Interviewer: The target here is a phage protein from Phascolarctobacterium, possibly one domain of it. The binder, a nanobody, covers a surface built mostly of strands with loops at the edges, where aromatic and other nonpolar side chains sit among many acidic ones. These are the starting sequences, each numbered straight along its chain rather than by an antibody scheme.

Target: MAGLAKEFEQLGCWESATEEENIVIYGMDFEDEKVFIVFTDDMGKTPVDAKASLVAACYSEDDCFYWGKELENFAAWQHMCNEYKPGSSALLHALEVYELPKNKTK

Starting nanobody: QVQLQESGGGLVQAGGSLRLSCTASGRTSSIALTGWFRQAPGKEREFVATVLANGTSTDYADSVKGRFTISRDNAKNTVYLQMNSLKPEDTAVYYCAALGIQRGRGRSLSRYWGQGTQVTVSS

Structure prediction before any mutation:
Amino acid sequence: MAGLAKEFEQLGCWESATEEENIVIYGMDFEDEKVFIVFTDDMGKTPVDAKASLVAACYSEDDCFYWGKELENFAAWQHMCNEYKPGSSALLHALEVYELPKNKTK
Amino acid sequence: QVQLQESGGGLVQAGGSLRLSCTASGRTSSIALTGWFRQAPGKEREFVATVLANGTSTDYADSVKGRFTISRDNAKNTVYLQMNSLKPEDTAVYYCAALGIQRGRGRSLSRYWGQGTQVTVSS
């Protein structure tokens, strides 16, 4: 399967199957903050295109949604992971404050 | 579980407008994304629009950009699709879909679907 599985794994993300046979998700645990991040494409499916938008959703350990972010593409996530250690509080903060490049309104 | 109920479909003339609603009930705190898909007769279901649960981001299919607007009313657990400048090509059954964590399934995301609402645009 072409996709981003190796790329997510290399950045320290885990992979998980879903109820839908053709959909897997990627994620990362943040133990100190007791949350995890889940990555999908903008339709909630497996991210397979490095140039497409990437959605990050932050959840409590009790599976309650806290916040979500749209990343411009996979490279945006990669750049954060190059600056901060996987699973670190600094990485989570960078993601939480991330904003899409601003030059266009909605 | 999460249940989704669509409403607002109907028959409208080309150039007209309709507003679809999708109300979520059940374990709605797990929903990350809500959106709309549509399926015309003889075609595959296609993406229309989506919005993050915290309202910070929206996305649209190219065929509807500038004509359709997705929005969210958190107090009512309701997502809307405002459809303007409708064309006969927009005729389809419109489905609401939500994506959320399924309790008891680990870190798995589940997709929930509504029953669909028919939109017919006459020329």
């Amino acid at each position: 399967m072409a996709g981003l599985a190796k790329e997510f794994e290399q950045l320290g993300c885990w992979e998980s199957a879903t109820e839908e046979e053709n959909i897997v998700i990627y994620g990362m645990d943040f133990e100190d903050e007791k949350v995890f991040i889940v990555f999908t494409d903008d339709m909630g499916k497996t991210p397979v295109d490095a140039k497409a938008s990437l959605v990050a959703a932050c959840y409590s350990e009790d599976d309650c949604f806290y916040w979500g972010k749209e990343l411009e593409n996979f490279a945006a996530w990669q750049h954060m992971c190059n600056e901060y250690k996987p699973g670190s509080s600094a990485l989570l903060h960078a993601l939480e404050v991330y904003e899409l490049p601003k030059n266009k309104t909605k | 579980q999460v249940q989704l109920q669509e409403s607002g479909g109907g028959l409208v003339q080309a150039g007209g407008s309709l507003r679809l609603s999708c109300t979520a009930s059940g374990r709605t705190s797990s929903i990350a994304l809500t959106g709309w898909f549509r399926q015309a007769p003889g075609k595959e279901r296609e993406f229309v629009a989506t919005v993050l649960a915290n309202g910070t981001s929206t996305d649209y299919a190219d065929s509807v950009k500038g004509r359709f607007t997705i929005s969210r009313d958190n107090a009512k657990n309701t997502v809307y699709l405002q459809m303007n400048s409708l064309k006969p090509e927009d005729t389809a059954v419109y489905y609401c879909a939500a994506l959320g964590i399924q309790r008891g399934r680990g870190r798995s995301l589940s997709r929930y679907w509504g029953q669909g609402t028919q939109v017919t645009v006459s020329s």

How does the nanobody sit on that surface at the outset?

Designer: All three of its binding loops (CDRs) take part. In CDR1, Ala32 lies against the target's Tyr59 and Phe65. In CDR2, Asn54 meets Phe65 and Gly68. In CDR3, Arg107 pairs with the target's Asp29 and Arg111 with its Glu20. The structures are predictions, and a computational model scores them to estimate changes in binding; nothing here is measured.

Interviewer: The first mutant changes CDR2 twice: phenylalanine in place of Asn54 and phenylalanine in place of Thr56. How does it compare with the reference, which is still the starting design?

Designer: It is predicted to bind more weakly, so the reference stays. Asn54 packs against the target's Phe65 and its side chain hydrogen-bonds to the backbone of Gly68, while Thr56 only grazes Gly68. The model finds no dependable placement for the mutant. Phenylalanine cannot make Asn54's side-chain hydrogen bond, which may contribute, but the two mutations are not separated.

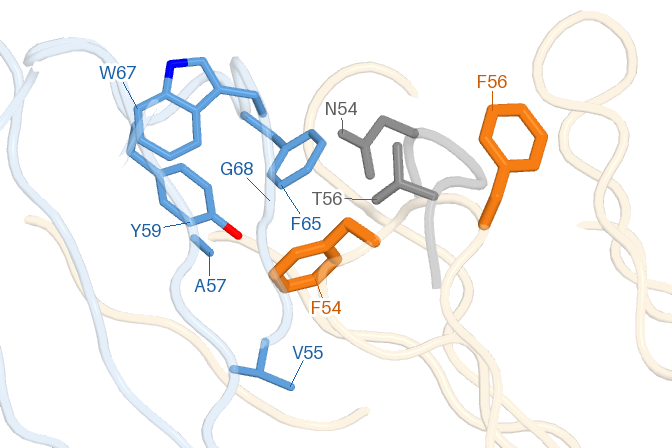
Phenylalanine in place of Asn54 and Thr56 (new side chains orange, old ones gray), laid onto the earlier design's pose beside the target's Phe65, Trp67 and Gly68 in blue. The close-ups each come from a single predicted structure, whose polar contacts are dashed; the text counts only contacts that most of the models share.

Interviewer: Next, two CDR3 arginines change together: proline in place of Arg107 and leucine in place of Arg111.

Designer: The pair is expected to reduce affinity, and the reference is unchanged. Arg107 packs on the target's Trp14 and Phe36 and forms a salt bridge with Asp29; Arg111 has a salt bridge with Glu20 and a hydrogen bond to the backbone of Met43. Both replacements are uncharged, so losing two charge pairs is a likely reason. The mutant's own pose is unreliable, and the shares of blame are unknown.

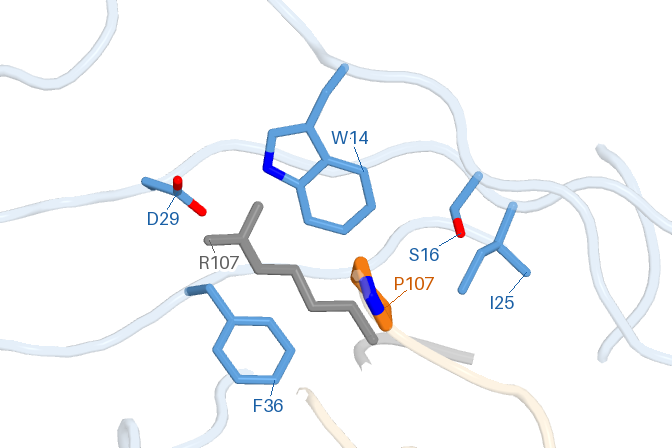
Proline in place of Arg107, near the target's Trp14, Asp29 and Phe36.

Interviewer: In CDR1, what about methionine in place of Ser30 together with threonine in place of Ile31?

Designer: This mutant is a far poorer predicted binder, and it is not kept. In the reference, the backbone of Ser30 hydrogen-bonds to the target's Tyr59, and Ile31 makes only marginal contact with Tyr59 and Phe65. No trustworthy pose emerges for the double mutant, so the contacts don't say which mutation does the harm.

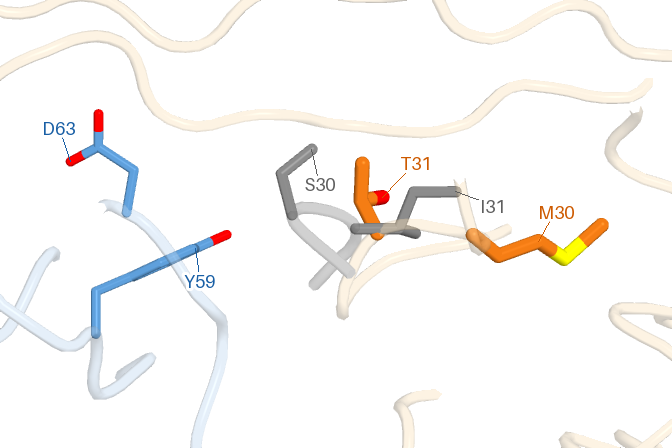
Methionine in place of Ser30 and threonine in place of Ile31, laid onto the earlier design's pose near the target's Tyr59 and Asp63.

Interviewer: One residue along, lysine in place of Ala32?

Designer: Predicted affinity is much lower, so Ala32 remains. That small alanine rests on two aromatic rings of the target, Tyr59 and Phe65. The model cannot place the lysine version with confidence, but a charged side chain is probably a poor match for such nonpolar surroundings.

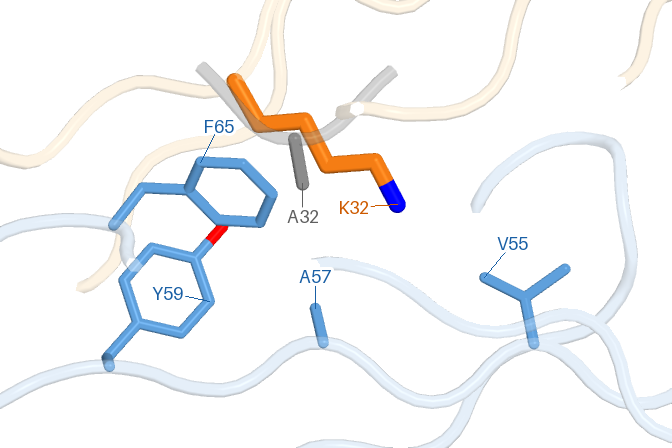
Lysine in place of Ala32, among the target's Val55, Ala57, Tyr59 and Phe65.

Interviewer: And phenylalanine in place of Ile31, by itself?

Designer: It is predicted to bind far more weakly; the reference holds. Ile31 has only slight contact with the target's Tyr59 and Phe65. The predicted complex is too uncertain to show what the larger ring does, so the contacts leave the drop unexplained.

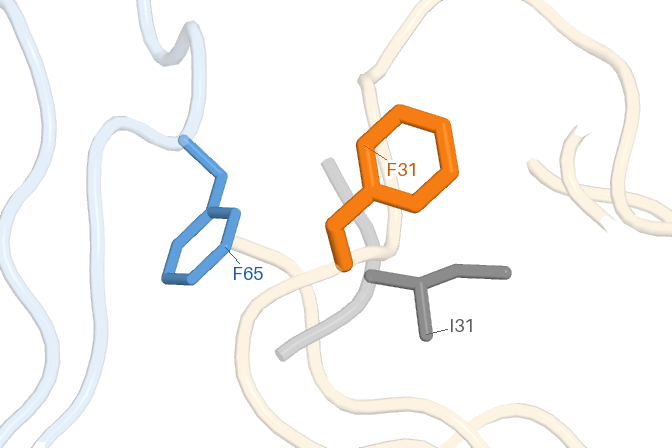
Phenylalanine in place of Ile31, beside the target's Phe65.

Interviewer: At the same position, tyrosine in place of Ile31?

Designer: This too is expected to reduce affinity, and it is set aside. The starting point is the same light touch on Tyr59 and Phe65, and again no pose can be relied on. Tyrosine adds a hydroxyl to the aromatic ring, but nothing in the contacts shows whether that matters.

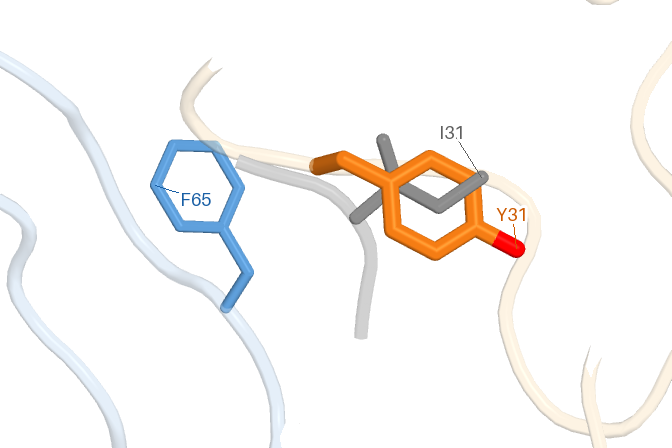
Tyrosine in place of Ile31, beside the target's Phe65.

Interviewer: Now a pair across two loops: aspartate in place of Asn54 in CDR2 and threonine in place of Ser108 in CDR3.

Designer: The pair is a better predicted binder and becomes the reference. Asp54 keeps Asn54's contacts, packing on the target's Phe65 and hydrogen-bonding to the backbone of Gly68. Thr108 now packs on Thr18, where Ser108 made only faint contacts, and neighboring Leu109 gains a backbone hydrogen bond with Glu19. Threonine's extra methyl may help, but the gain belongs to the pair.

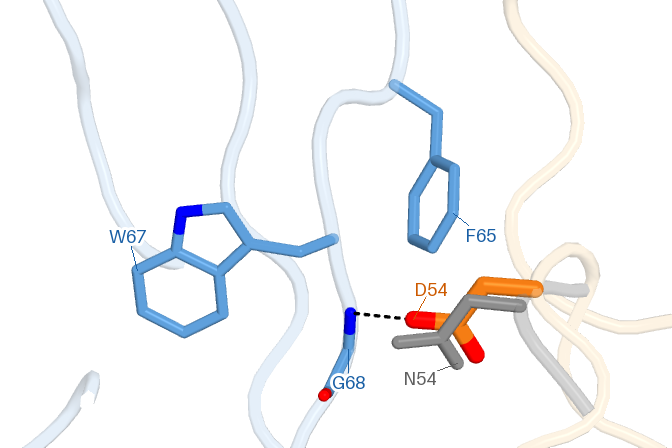
Aspartate in place of Asn54, near the target's Phe65, Trp67 and Gly68.

Interviewer: With Asp54 and Thr108 in the reference, what does arginine in place of Gly104 do in CDR3?

Designer: Its predicted affinity is lower, so Gly104 stays. The glycine has no steady contact with the target, whereas Arg104 gains a backbone hydrogen bond to Asp63. Elsewhere, Ala32 loses its backbone bond to Tyr59, and Arg111 loses one to the backbone of Gly44. Those losses may outweigh the gain.

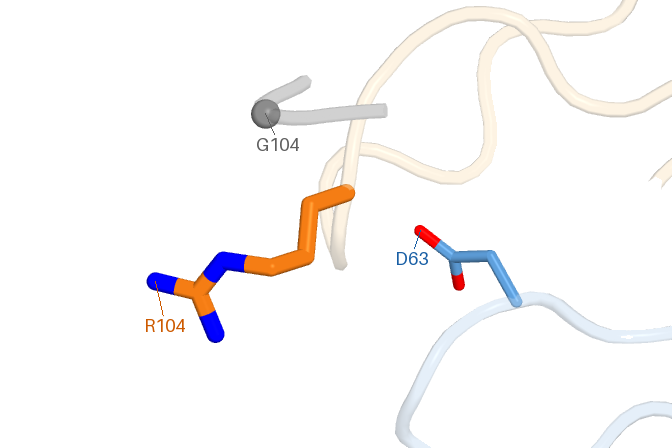
Arginine in place of Gly104, beside the target's Asp63.

Interviewer: Back to a position seen earlier, with tryptophan in place of Arg107?

Designer: The tryptophan mutant is predicted to bind more weakly and is dropped. Arg107's salt bridge with Asp29 goes, though Arg103 picks one up. Trp107 packs broadly on Trp14, Ser16, Ile25, Phe36 and Val38, but Thr108 loses its packing on Thr18 and Ala32 its bond to Tyr59. The lost contacts may matter, yet the balance isn't clear.

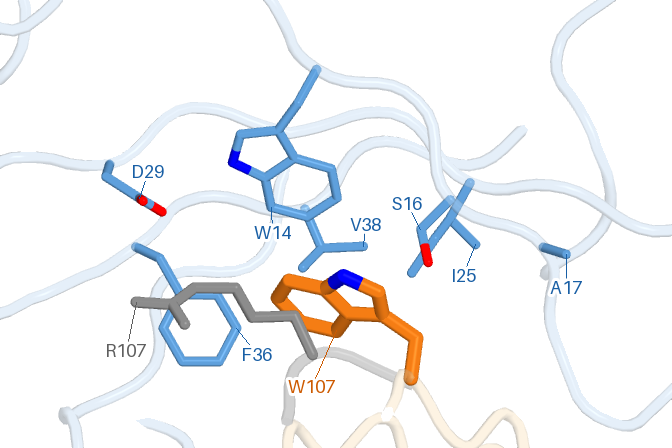
Tryptophan in place of Arg107, among the target's Trp14, Ile25, Asp29, Phe36 and Val38.

Interviewer: A subtler change in the same loop: leucine in place of Ile101?

Designer: Predicted affinity is essentially unchanged, and the reference keeps Ile101. Both side chains pack on the target's Tyr59 and Asp63; leucine adds Phe36, while Leu109 loses its backbone bond with Glu19. The two residues are similar in size and equally nonpolar, which fits so small an effect.

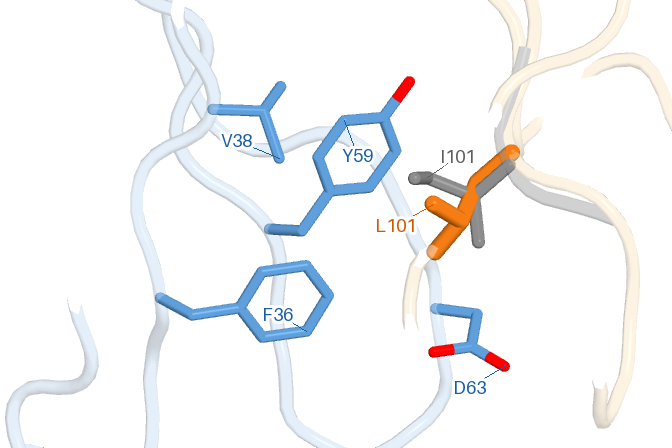
Leucine in place of Ile101, near the target's Phe36, Tyr59 and Asp63.

Interviewer: Further along CDR3, glutamine in place of Arg111?

Designer: That is expected to reduce affinity, so the arginine remains. Arg111 packs on and pairs with the target's Glu20, and bonds to the backbone of Met43 and Gly44. Gln111 retains only the Met43 bond. Having no charge to offer Glu20 is a plausible cause, though Leu109's bond with Glu19 also disappears.

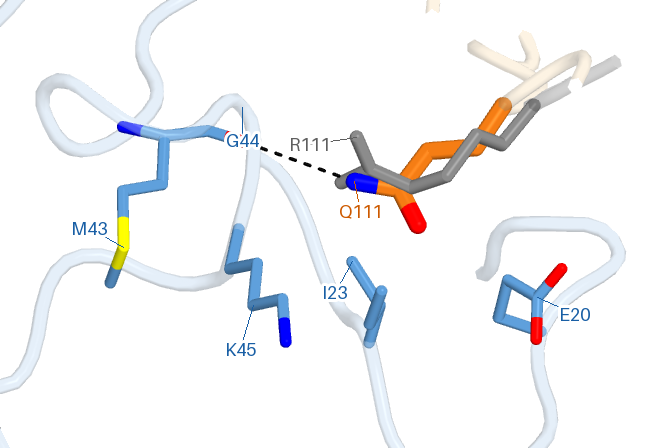
Glutamine in place of Arg111, near the target's Glu20, Met43 and Gly44.

Interviewer: Or tyrosine in place of Arg111?

Designer: Here the prediction barely moves, and the reference is not replaced. Tyr111 gives up the salt bridge but packs on Glu20, Ile23 and Gly44 and still bonds to the backbone of Met43. Its aromatic packing may make up for the missing charge, something glutamine's contacts do not offer.

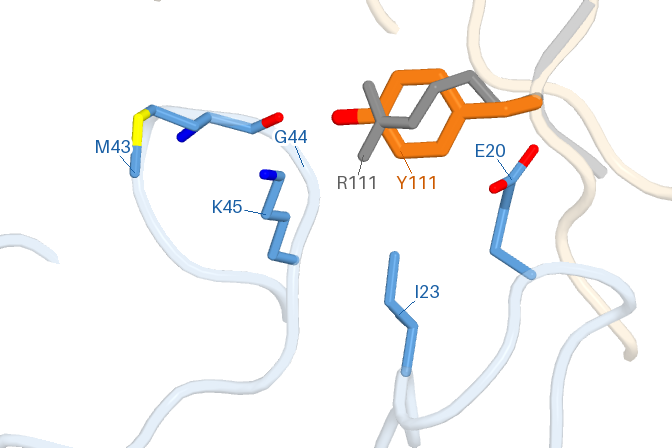
Tyrosine in place of Arg111, near the target's Glu20, Ile23, Met43 and Gly44.

Interviewer: In CDR1 again, phenylalanine in place of Ala32?

Designer: This mutant is predicted to bind more tightly and is the new reference. Ala32 touches Tyr59 and Phe65; Phe32 reaches Val55 and Ala57 as well, although its backbone bond to Tyr59 is lost. A large nonpolar ring probably suits this nonpolar patch, just as lysine's charge does not.

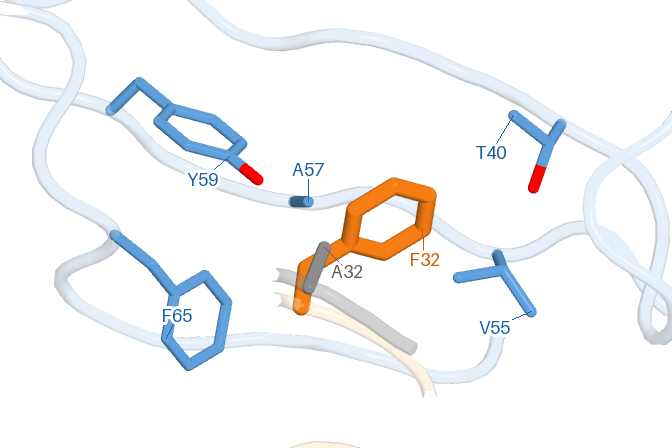
Phenylalanine in place of Ala32, among the target's Val55, Ala57, Tyr59 and Phe65.

Interviewer: With Phe32 carried forward, phenylalanine in place of Arg107?

Designer: It is a better predicted binder, and Phe107 joins the reference. The salt bridge with Asp29 is lost, but the ring packs on the target's Trp14, Ser16, Ile25 and Phe36, and Ile101 gains contacts. More nonpolar packing may pay for the lost charge pair. Why tryptophan fails to do the same isn't evident, and it was judged before Phe32 was present.

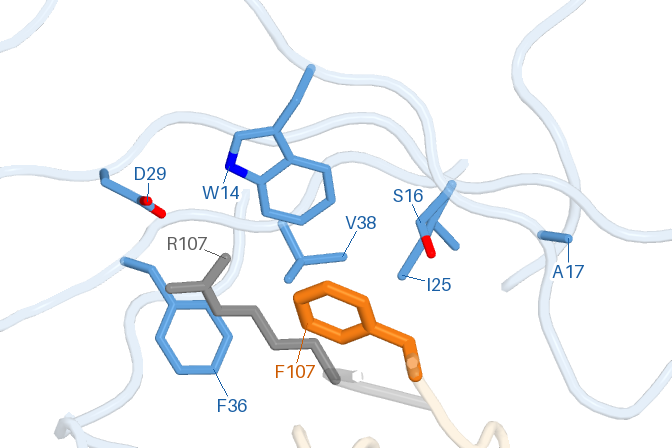
Phenylalanine in place of Arg107, among the target's Trp14, Ser16, Ile25, Asp29 and Phe36.

Interviewer: Then a CDR3 pair, arginine in place of Gln102 and arginine in place of Gly104?

Designer: Predicted affinity stays about level, so neither mutation is kept. Arg102 packs on the target's Asp63 just as Gln102 does, and Arg104 adds a backbone hydrogen bond to Asp63. Ile101 loses its packing on Ile25. A small gain offset by a small loss would fit the result.

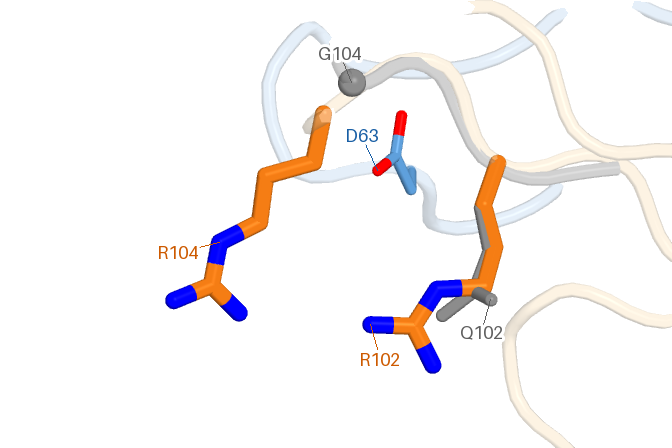
Arginine in place of Gln102 and Gly104, beside the target's Asp63.

Interviewer: And proline in place of Leu99 with arginine in place of Gly104?

Designer: Together they are expected to enhance affinity, and both enter the reference. Pro99 only skims the target's Gly44, where Leu99 packed. Arg104 now has a salt bridge with Asp62 besides packing on and bonding to Asp63, and Phe32 regains its backbone bond to Tyr59. Opposite charges probably help, but the proline's share can't be isolated.

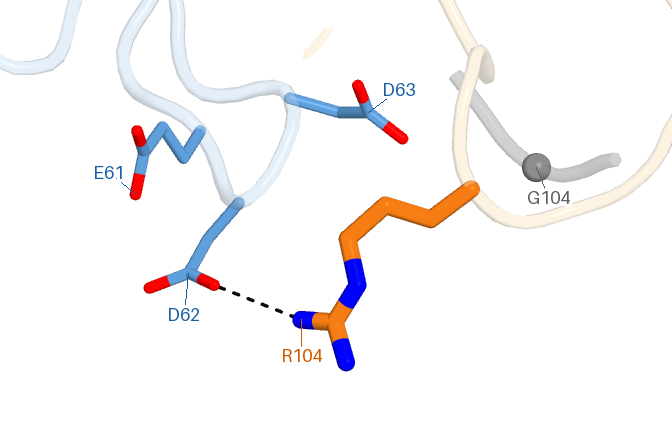
Arginine in place of Gly104, near the target's Glu61, Asp62 and Asp63.

Interviewer: What about alanine in place of Ser29 in CDR1 with glutamine in place of Phe107 in CDR3?

Designer: Predicted affinity is far lower, and the reference stands. Ser29 packs on the target's Cys64 and shares a backbone hydrogen bond with Phe65; Phe107, shifted in this reference, packs on Thr18 and Glu19. The mutant has no dependable pose. Swapping a nonpolar ring for a polar side chain may hurt, but the pair hides each part.

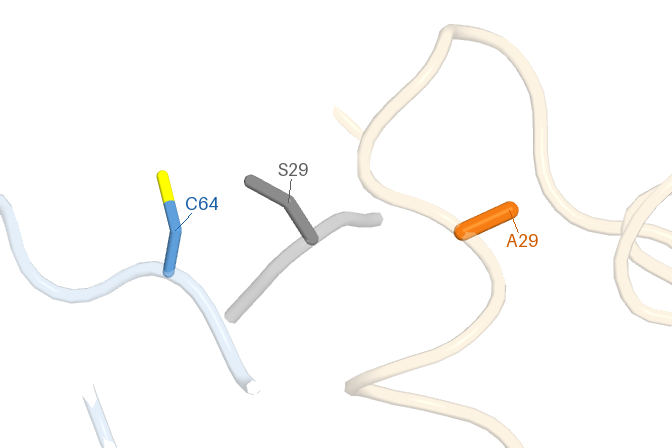
Alanine in place of Ser29, laid onto the earlier design's pose beside the target's Cys64.

Interviewer: Which design stands at the end, and how does it compare with the start?

Designer: The best one carries Phe32, Asp54, Pro99, Arg104, Phe107 and Thr108, and is predicted to bind far more tightly than the starting nanobody.

Final nanobody: QVQLQESGGGLVQAGGSLRLSCTASGRTSSIFLTGWFRQAPGKEREFVATVLADGTSTDYADSVKGRFTISRDNAKNTVYLQMNSLKPEDTAVYYCAAPGIQRRRGFTLSRYWGQGTQVTVSS

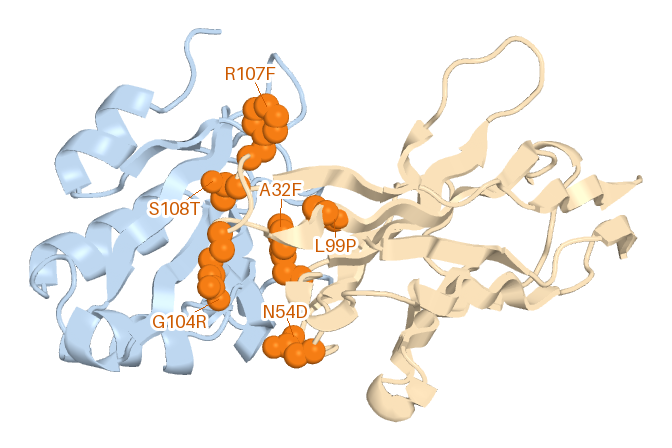
The whole final complex, with the target in pale blue, the nanobody in pale orange and the side chains that differ from the start as orange spheres.

Interviewer: So what does this target want from a binder?

Designer: The predictions favor a large nonpolar ring at position 32, against the target's Tyr59, Phe65, Val55 and Ala57, and disfavor a positive charge there. Ile31 is best left alone: every replacement tried scores worse, one of them only within a pair. At 54, a small polar or acidic side chain that bonds to Gly68's backbone looks safer than phenylalanine, though both mutations there came in pairs.

In CDR3, position 101 accepts isoleucine or leucine. Position 111 favors arginine facing Glu20, or tyrosine packing around it, over glutamine. Phenylalanine is the favored choice at 107, but the failure of tryptophan warns against assuming that any big ring will do. Arginine at 104 can exploit the acidic Asp62 and Asp63, yet its predicted benefit appears only alongside Pro99 in the later reference. Above all, the predictions favor matching nonpolar patches with nonpolar side chains and acidic ones with positive charge, while keeping the contacts nearby intact.